User: The target is a bacterial matrixin family metalloprotease: MTKIYLIVFLSIMLISCAKEPKRIGIQPYGNINDKTIFDITETLQQTYQMDVIVLTERELPEHAFINIKSPRYRADSLLKDLIRQKPDSIDYVLGITARDISTTKRQPDGQIKQPVHTYQDWGIFGLAYRPGESCIVSTHRLAHKEPTIYLSRLQKVAVHEIGHNLGLAHCPTAKCVMQDAVESIQTVDQANLKLCDQCQQRI
The starting nanobody, numbered sequentially along its chain: QVQLVESGGGLVQPGGSLRLSCAASRSLSDFIYMGWYRQAPGKERESVASHFGSSYIEYADSVKGRFTISRDNAKNTVYLQMNSLKPEDTAVYYCTTFARGGRGPSWGQGTQVTVSS

The two are predicted to dock like this:
């Protein structure tokens, strides 16, 4: 009796400890190069030790489109659509688009940053809920003539936005991939493609 | 599920040539990635040649100019043409693919290539 219960208990504990890894879904919007998708997939799998699934391509939702200063898609609207469309088998979804994306820049009190005409529709590299289940990355502002620099930028932004989904804040540690870019491509270029030890411990 | 069947391995003298084949159970247009890896005894598996989508190709530095990856869409087959073979090319060669909507890469069983005098 007692030995039988111990064996069953150990089996249950072993089954419980063998949880399936969490899954990241890559949601391509429009015509995204297959090498780009593969490289992001590999990077996220190596960084976070999660399974990565490439979802079927979708069109960007028309209701997210805006053209005040230039043709852009509202990143906040994309985050909501990504959540609504996310398969139940996916824990985090990262959208990738070659189109420009934007958000409203706000002060800590929630007011639009001044001057309003500049910040109500502000171009960005990416956006994520923190914590949350969706993020979006645009290649539009990451372009570079050197393919290795372009890829490095995209890998860092993708890792950064998934880091936010996992609950990581911007990190004060120099060269941490969770460092605040402050809309600066130079900060992205100077960061390492890795979490610092402190950020790694928190996830 | 994707099934991959490799063939064309064998024993060859240094300076010789072999052509490896990988027949896929699905249309090659379904894959974002198809490629060849190799593993020598006591070494880690390493990428040899990679075909991304319809046209973008990369090679490991150690095989550039000697190996050529290609594909035949009608036969759902990917090839690795290996020329000017060296003893250090001795390994088990694996075909691998990554399909849209798939979980992780699919791997073939591997084919042995031995380069020896």
């Amino acid at each position: 009796m007692t030995k039988i219960y111990l064996i069953v208990f150990l089996s249950i504990m072993l089954i419980s400890c063998a949880k399936e890894p969490k899954r990241i879904g890559i949601q391509p919007y429009g015509n995204i190069n297959d090498k780009t998708i593969f490289d992001i997939t590999e990077t996220l799998q190596q960084t976070y030790q999660m399974d990565v699934i490439v979802l079927t391509e979708r069109e960007l939702p028309e209701h997210a489109f805006i053209n005040i200063k230039s043709p852009r898609y509202r990143a906040d609207s994309l985050l909501k659509d990504l959540i609504r469309q996310k398969p139940d088998s996916i824990d985090y979804v990262l959208g990738i688009t070659a189109r420009d994306i934007s958000t409203t820049k706000r002060q800590p009190d929630g007011q639009i940053k001044q001057p309003v005409h500049t910040y109500q529709d502000w171009g960005i590299f990416g956006l994520a809920y923190r914590p949350g289940e969706s993020c979006i990355v645009s290649t539009h502002r990451l372009a570079h003539k050197e393919p290795t620099i372009y890829l490095s930028r995209l890998q860092k932004v993708a890792v950064h936005e998934i880091g936010h989904n996992l609950g990581l804040a911007h990190c004060p540690t120099a060269k941490c991939v969770m460092q605040d870019a402050v809309e600066s491509i130079q900060t992205v270029d100077q960061a390492n493609l890795k979490l610092c030890d402190q950020c790694q411990q928190r996830i | 599920q994707v099934q991959l069947v490799e063939s064309g391995g064998g024993l060859v003298q240094p300076g010789g040539s072999l052509r490896l084949s990988c027949a896929a159970s699905r249309s090659l247009s379904d894959f974002i990635y198809m490629g060849w890896y190799r593993q020598a005894p006591g070494k880690e598996r390493e990428s040899v040649a990679s075909h991304f989508g319809s046209s973008y190709i990369e090679y490991a530095d150690s095989v550039k100019g000697r190996f050529t990856i290609s594909r035949d869409n009608a036969k759902n087959t990917v090839y690795l043409q290996m020329n000017s073979l060296k003893p250090e090319d001795t390994a088990v060669y694996y075909c691998t693919t990554f399909a849209r909507g798939g979980r992780g890469p699919s791997w073939g069983q591997g084919t042995q290539v031995t380069v020896s005098s």

Expert: All structures and binding effects here are model predictions, not experimental findings.

User: The binder's Ile32, in CDR1, packs against target Asp34 and Phe38. Does Ile32 to Tyr improve the fit?

Expert: No, predicted binding worsens, so the starting design remains the incumbent, the best so far. No reliable pose emerges; the ring may be too bulky here.

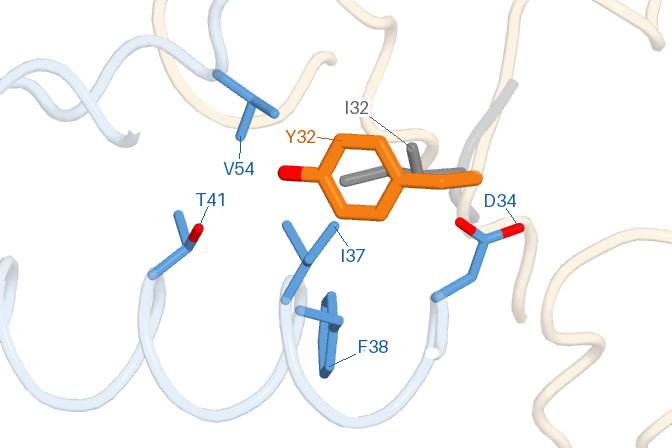
Ile32 to Tyr near target Asp34 and Phe38, with the old side chain gray, the new orange and the target blue. Here and below, any dashes link polar atoms that lie close in one sampled model; the text counts only contacts that most of the models share.

User: Binder Tyr33 touches target Phe38, while Arg103 in CDR3 forms a salt bridge with target Asp51 but sits near the like-charged Arg23. How does affinity change with Tyr33 to Ile and Arg103 to Phe?

Expert: Predicted affinity holds about steady, and neither swap is kept. Ile33 still meets Phe38, Phe103 lies against target Arg23, Asp51 and Ile53, and binder Ile32 reaches target Val54. New packing may offset the lost salt bridge.

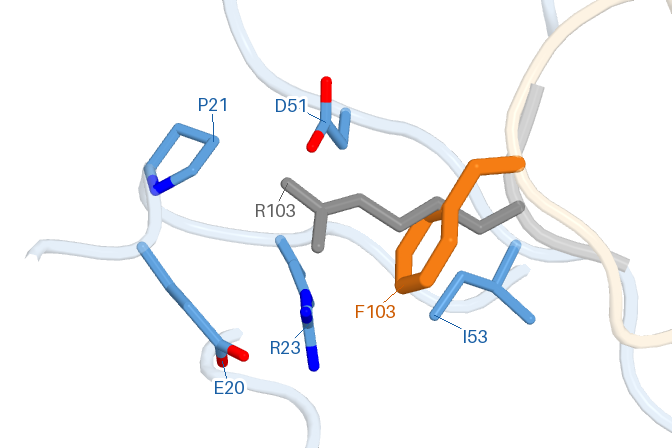
Arg103 to Phe beside target Arg23, Asp51 and Ile53.

User: I only want variants that improve binding. Does Phe52 to Tyr qualify, given that this CDR2 residue rests on target Lys35 and Phe38?

Expert: It doesn't; predicted binding is flat, and the incumbent stays. The pose is too uncertain to show what the hydroxyl does.

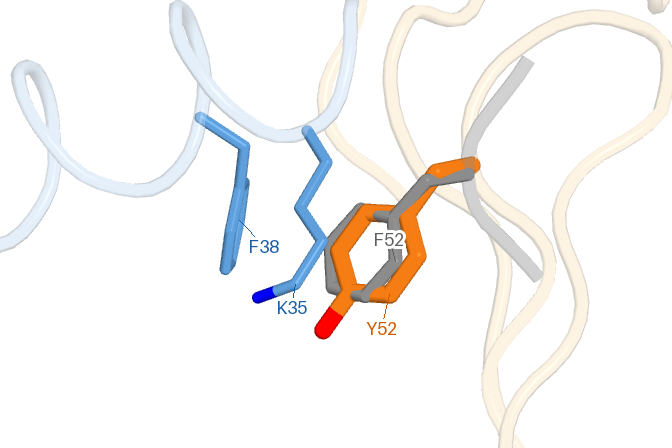
Phe52 to Tyr near target Lys35 and Phe38.

User: Binder Tyr33 contacts target Phe38, and Gly53 grazes target Asp34. Do Tyr33 to Trp and Gly53 to Ala improve complementarity?

Expert: No, modelled binding worsens, and both are dropped. Either enlargement could crowd the interface, but there is no dependable pose to check.

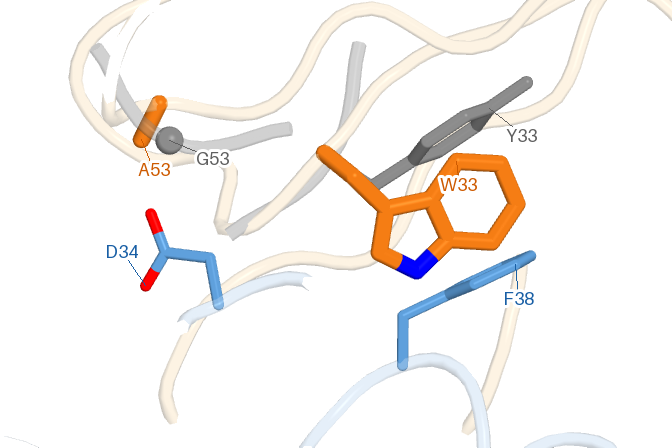
Tyr33 to Trp and Gly53 to Ala near target Asp34 and Phe38.

User: Binder Ile32 sits on target Asp34 and Phe38, and Glu58 pairs with target Lys35. Describe the effect of Ile32 to Tyr with Glu58 to Tyr.

Expert: Predicted affinity falls, the pose is uncertain, and the incumbent stands. Tyr32 was unfavorable alone, so this says little about removing Glu58's charge.

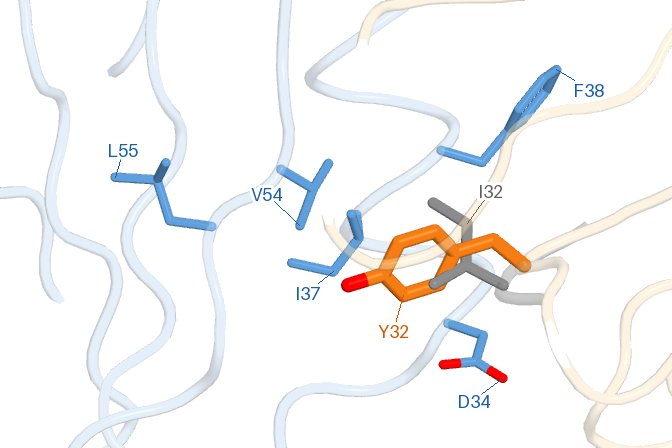
Ile32 to Tyr near target Asp34, Ile37 and Phe38.

User: Binder Ser54 has no steady contact, and Arg103 bridges to target Asp51 near Arg23. Do Ser54 to Asp and Arg103 to Phe make the cut?

Expert: They do; predicted binding goes up, giving a new incumbent. Phe103 covers target Arg23, Asp51, Val52 and Ile53, while Asp54 finds no lasting partner. Packing without charge repulsion may help, but neither swap is isolated.

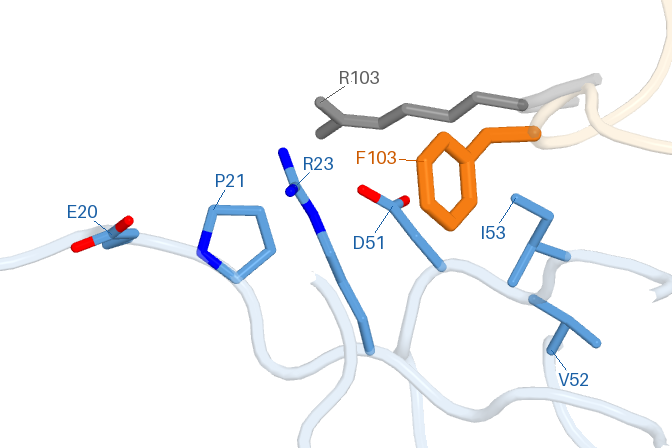
Arg103 to Phe beside target Arg23, Asp51, Val52 and Ile53.

User: Binder Leu28 makes no stable contact, Ile32 touches target Asp34 and Phe38, and Phe103 covers target Arg23 and Asp51 through Ile53. Do Leu28 to Ile, Ile32 to Leu and Phe103 to Arg fit better?

Expert: No, predicted binding worsens, and all are discarded. Ile28 remains unengaged, Leu32 adds target Ile37, and Arg103 touches Ile53 and regains the Asp51 salt bridge along with the Arg23 repulsion. The contacts single out no cause.

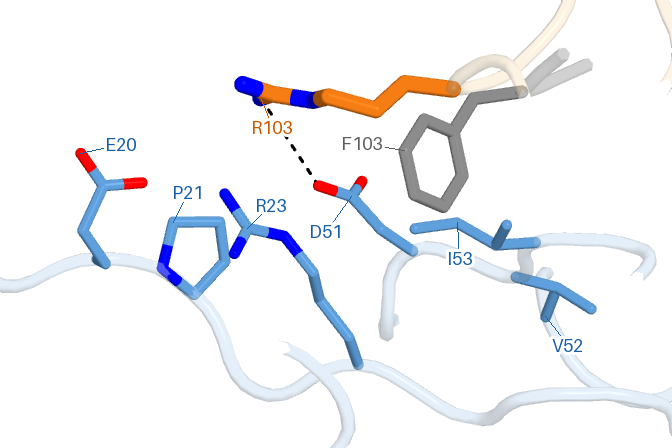
Phe103 to Arg beside target Arg23, Asp51 and Ile53.

User: Binder Tyr33 leans on target Phe38. What does Tyr33 to Lys do to affinity?

Expert: Predicted affinity rises, and Lys33 joins the incumbent. It touches the same Phe38, so the contacts leave the gain unexplained. Lysine's flexible, positively charged side chain may suit the aromatic ring.

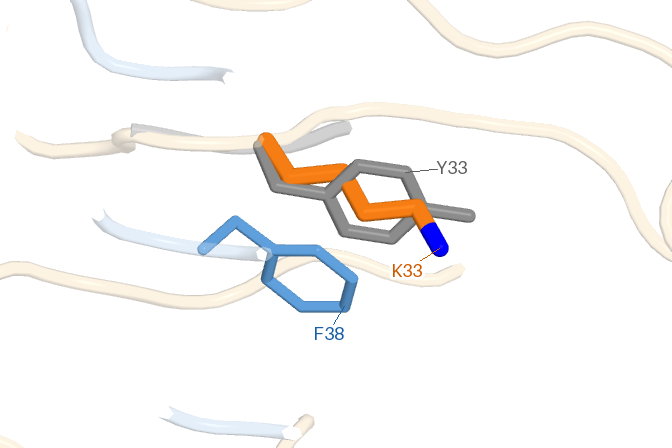
Tyr33 to Lys beside target Phe38.

User: Binder Phe103 now rests on target Arg23 and Ile53. Does Phe103 to Arg alone qualify as an improvement?

Expert: It doesn't; computed binding is flat, so Phe103 stays. Arginine keeps the Ile53 contact and pairs with target Glu20, but approaches Arg23. Attraction and repulsion may roughly cancel.

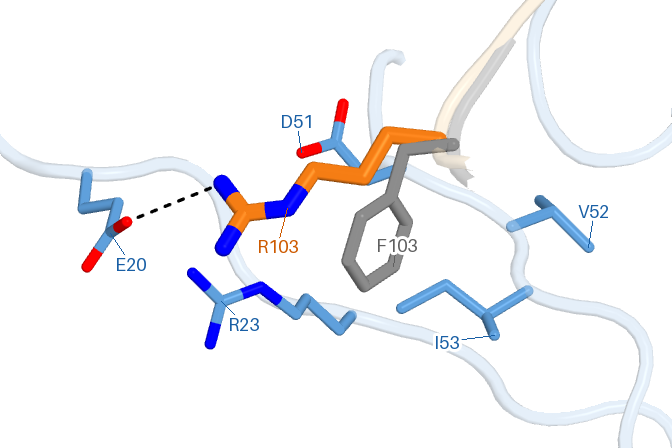
Phe103 to Arg among target Glu20, Arg23 and Ile53.

User: Binder Ile32 meets target Asp34 and Phe38, and Gly101 hydrogen-bonds to target Val54, backbone to backbone. Do Ile32 to Tyr and Gly101 to Leu improve the fit?

Expert: No, predicted binding worsens sharply, with no trustworthy pose, and both are rejected. The drop exceeds that of Tyr32 alone on the starting design, hinting that leucine obstructs the close backbone approach glycine allows.

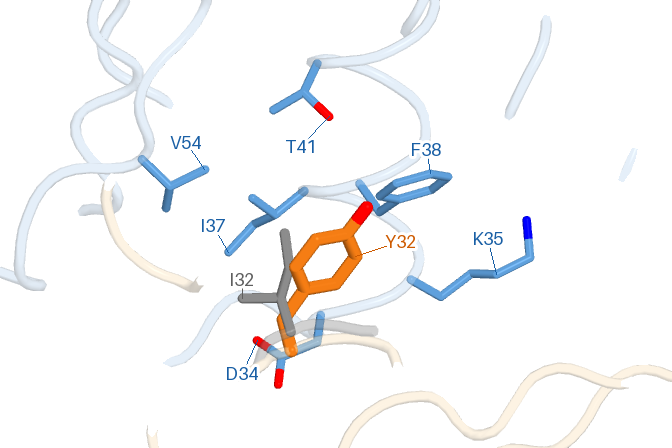
Ile32 to Tyr, overlaid on the earlier design's pose, near target Asp34 and Phe38.

User: Binder Tyr56 and Glu58 both lie against target Lys35, Glu58 with a salt bridge. Describe the effect of Tyr56 to Lys and Glu58 to Asn.

Expert: Predicted affinity falls, leaving the incumbent unchanged. Both still touch Lys35, and binder Asp54 gains a hydrogen bond to target Asp34's backbone. However, the salt bridge is gone and a positive charge now neighbors Lys35, which probably outweighs that bond.

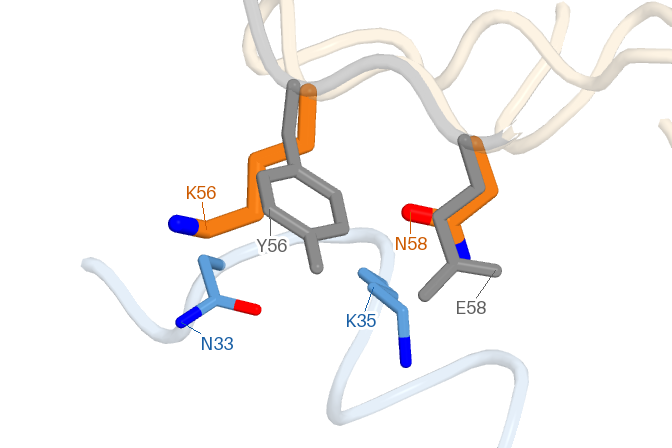
Tyr56 to Lys and Glu58 to Asn near target Asn33 and Lys35.

User: Binder Phe52 contacts target Asp34, Lys35 and Phe38, and Phe103 contacts target Arg23 and Ile53. Are Phe52 to Tyr and Phe103 to Arg worth keeping?

Expert: They aren't; predicted binding is flat, as it was for each separately. Tyr52 keeps Lys35 and Phe38 but loses Asp34, and Arg103 touches Ile53 near Arg23. Both positions seem to tolerate either residue.

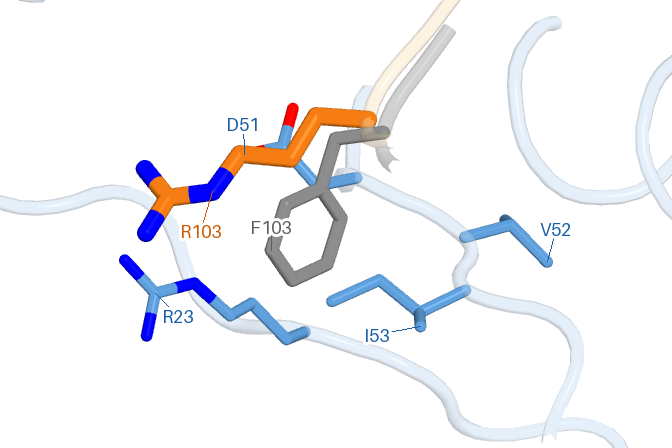
Phe103 to Arg near target Arg23 and Ile53.

User: In CDR3, Phe98 packs against target Phe38 and Thr41, Phe103 against target Arg23 and Ile53, and Pro105 against nothing consistently. Do Phe98 to Tyr, Phe103 to Arg and Pro105 to Leu improve complementarity?

Expert: Yes, predicted binding improves, and all three enter the incumbent. Tyr98 keeps its packing and hydrogen-bonds to target Val52's backbone, Leu105 reaches Phe38, and Arg103 touches Ile53 near Arg23. Since Arg103 alone was neutral, the gain probably involves one or both of the others.

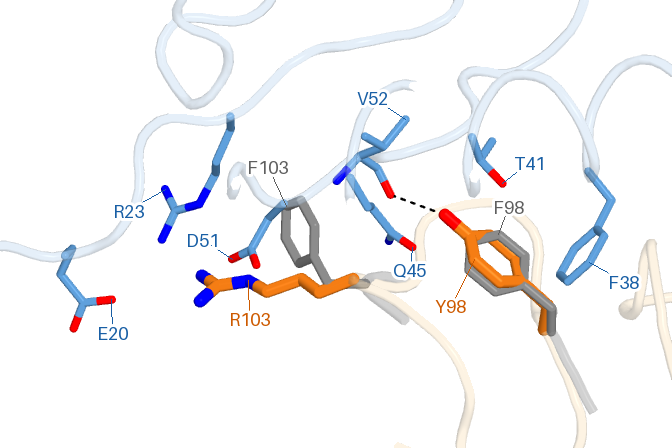
Phe98 to Tyr and Phe103 to Arg near target Arg23, Phe38, Thr41 and Val52.

User: Binder Tyr98 touches target Phe38 and Thr41 and bonds to Val52, while Gly102 only brushes target Val52 through Val54. What follows from Tyr98 to Ser and Gly102 to Tyr?

Expert: Predicted affinity falls steeply, so neither is kept. Ser98 retains only Phe38, and Tyr102 hardly engages. Binder Arg103 loses target Ile53, though Ile32 gains target Val54. Serine is probably too short to reach Val52, and Tyr102 may distort the loop.

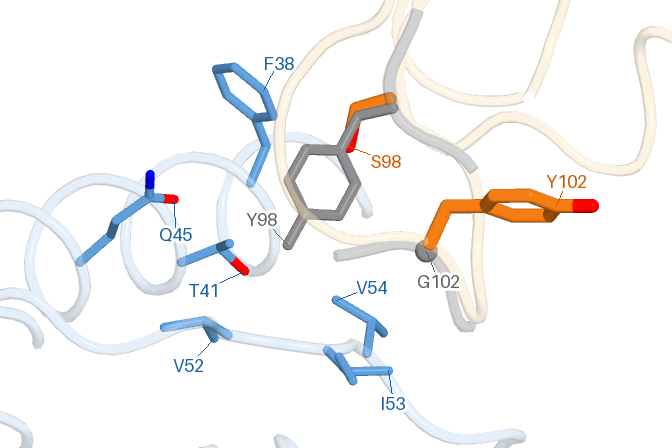
Tyr98 to Ser and Gly102 to Tyr near target Phe38, Val52 and Ile53.

User: Binder Ser55 has no regular partner, and Tyr98 spans target Phe38, Thr41 and Val52. Do Ser55 to Gly and Tyr98 to Lys qualify?

Expert: They do; predicted binding goes up, and both join the incumbent. Lys98 loses Thr41 but keeps Phe38 and the Val52 hydrogen bond. Gly55 has no steady contact, yet binder Phe52 now packs against target Asp34, and the backbones of Gly53 and Asp54 hydrogen-bond to it. Glycine may let CDR2 settle closer, though the credit can't be divided.

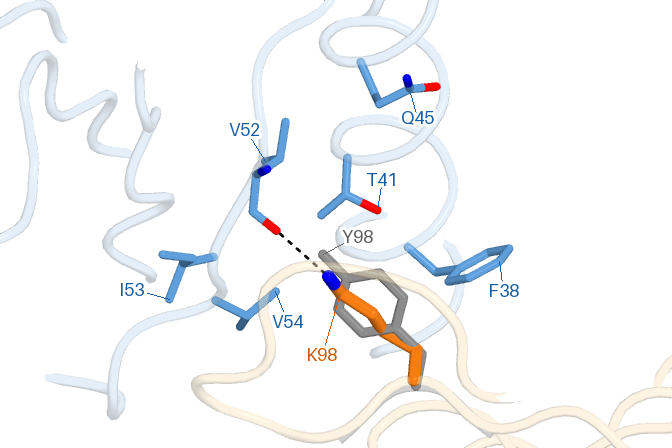
Tyr98 to Lys near target Phe38, Thr41 and Val52.

User: Binder Gly53's backbone bonds to target Asp34, and Arg100 forms a salt bridge with it. Do Gly53 to Asp and Arg100 to Leu improve the fit?

Expert: No, modelled binding is far worse, and the incumbent stands. No credible pose results, but adding a negative charge beside Asp34 while removing its positive partner is a likely cause.

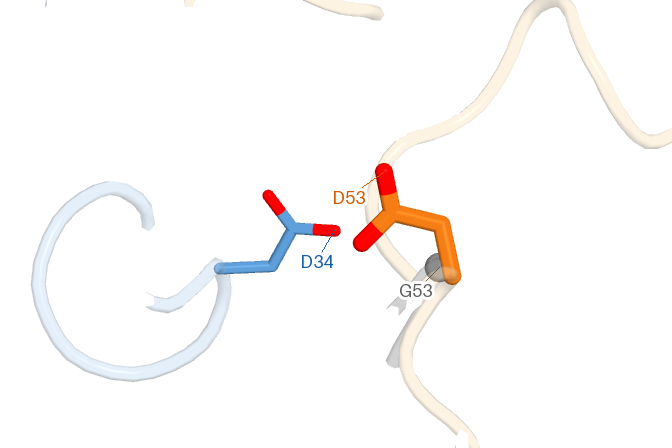
Gly53 to Asp, overlaid on the earlier design's pose, beside target Asp34.

User: Binder Arg103 now bridges to target Glu20 and Asp51 and packs against Arg23, Asp51 and Ile53. Describe the effect of Arg103 to Gln.

Expert: Predicted affinity falls, so Arg103 stays. Glutamine escapes the Arg23 repulsion but touches only Ile53. It apparently offers neither arginine's salt bridges nor phenylalanine's broad packing.

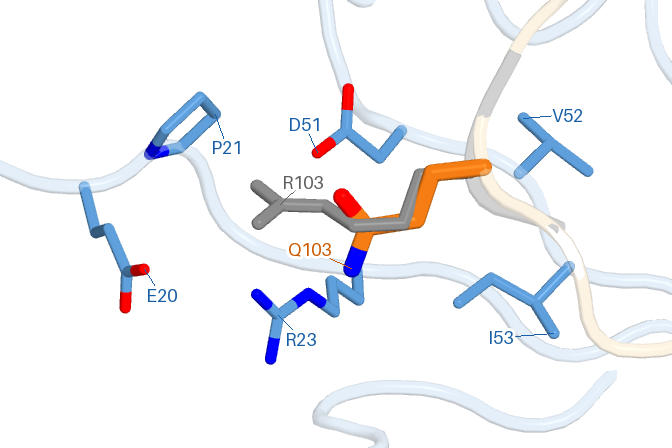
Arg103 to Gln near target Glu20, Arg23, Asp51 and Ile53.

User: Which design is best overall, and what does this target want?

Expert: The incumbent, carrying Lys33, Asp54, Gly55, Lys98 and Leu105, has a confidently modelled interface and far better predicted binding than the start: QVQLVESGGGLVQPGGSLRLSCAASRSLSDFIKMGWYRQAPGKERESVASHFGDGYIEYADSVKGRFTISRDNAKNTVYLQMNSLKPEDTAVYYCTTKARGGRGLSWGQGTQVTVSS

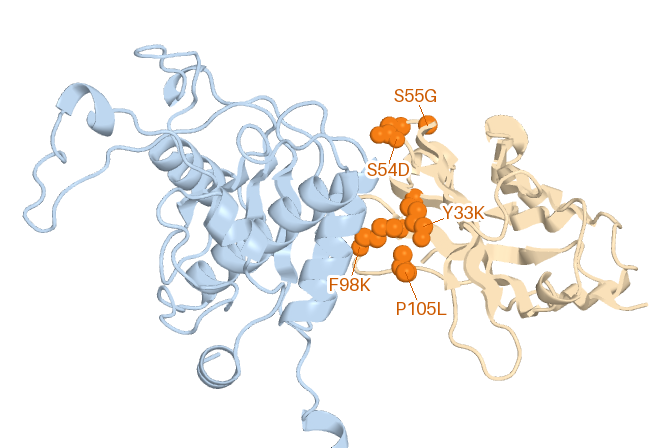
The final complex, target pale blue and binder pale orange, with changed side chains as orange spheres.

On the target's helix, the predictions favor surrounding Phe38 with binder Ile32, Lys33, Phe52, Lys98 and Leu105. They favor opposite charges for its neighbors: binder Arg100 for target Asp34, and binder Glu58, supported by Tyr56, for target Lys35. Glycines at binder positions 53 and 55 appear to suit CDR2's approach to Asp34.

Along the target's strand, they favor a long hydrogen-bond donor at binder position 98 for target Val52, Gly101 against target Val54, and arginine or phenylalanine at binder position 103.

They disfavor tyrosine at binder position 32 and glutamine at 103. Less certainly, because those swaps came in pairs, they argue against enlarging binder Gly53, Gly101 or Gly102, shortening position 98, and removing the charged partners of target Asp34 and Lys35.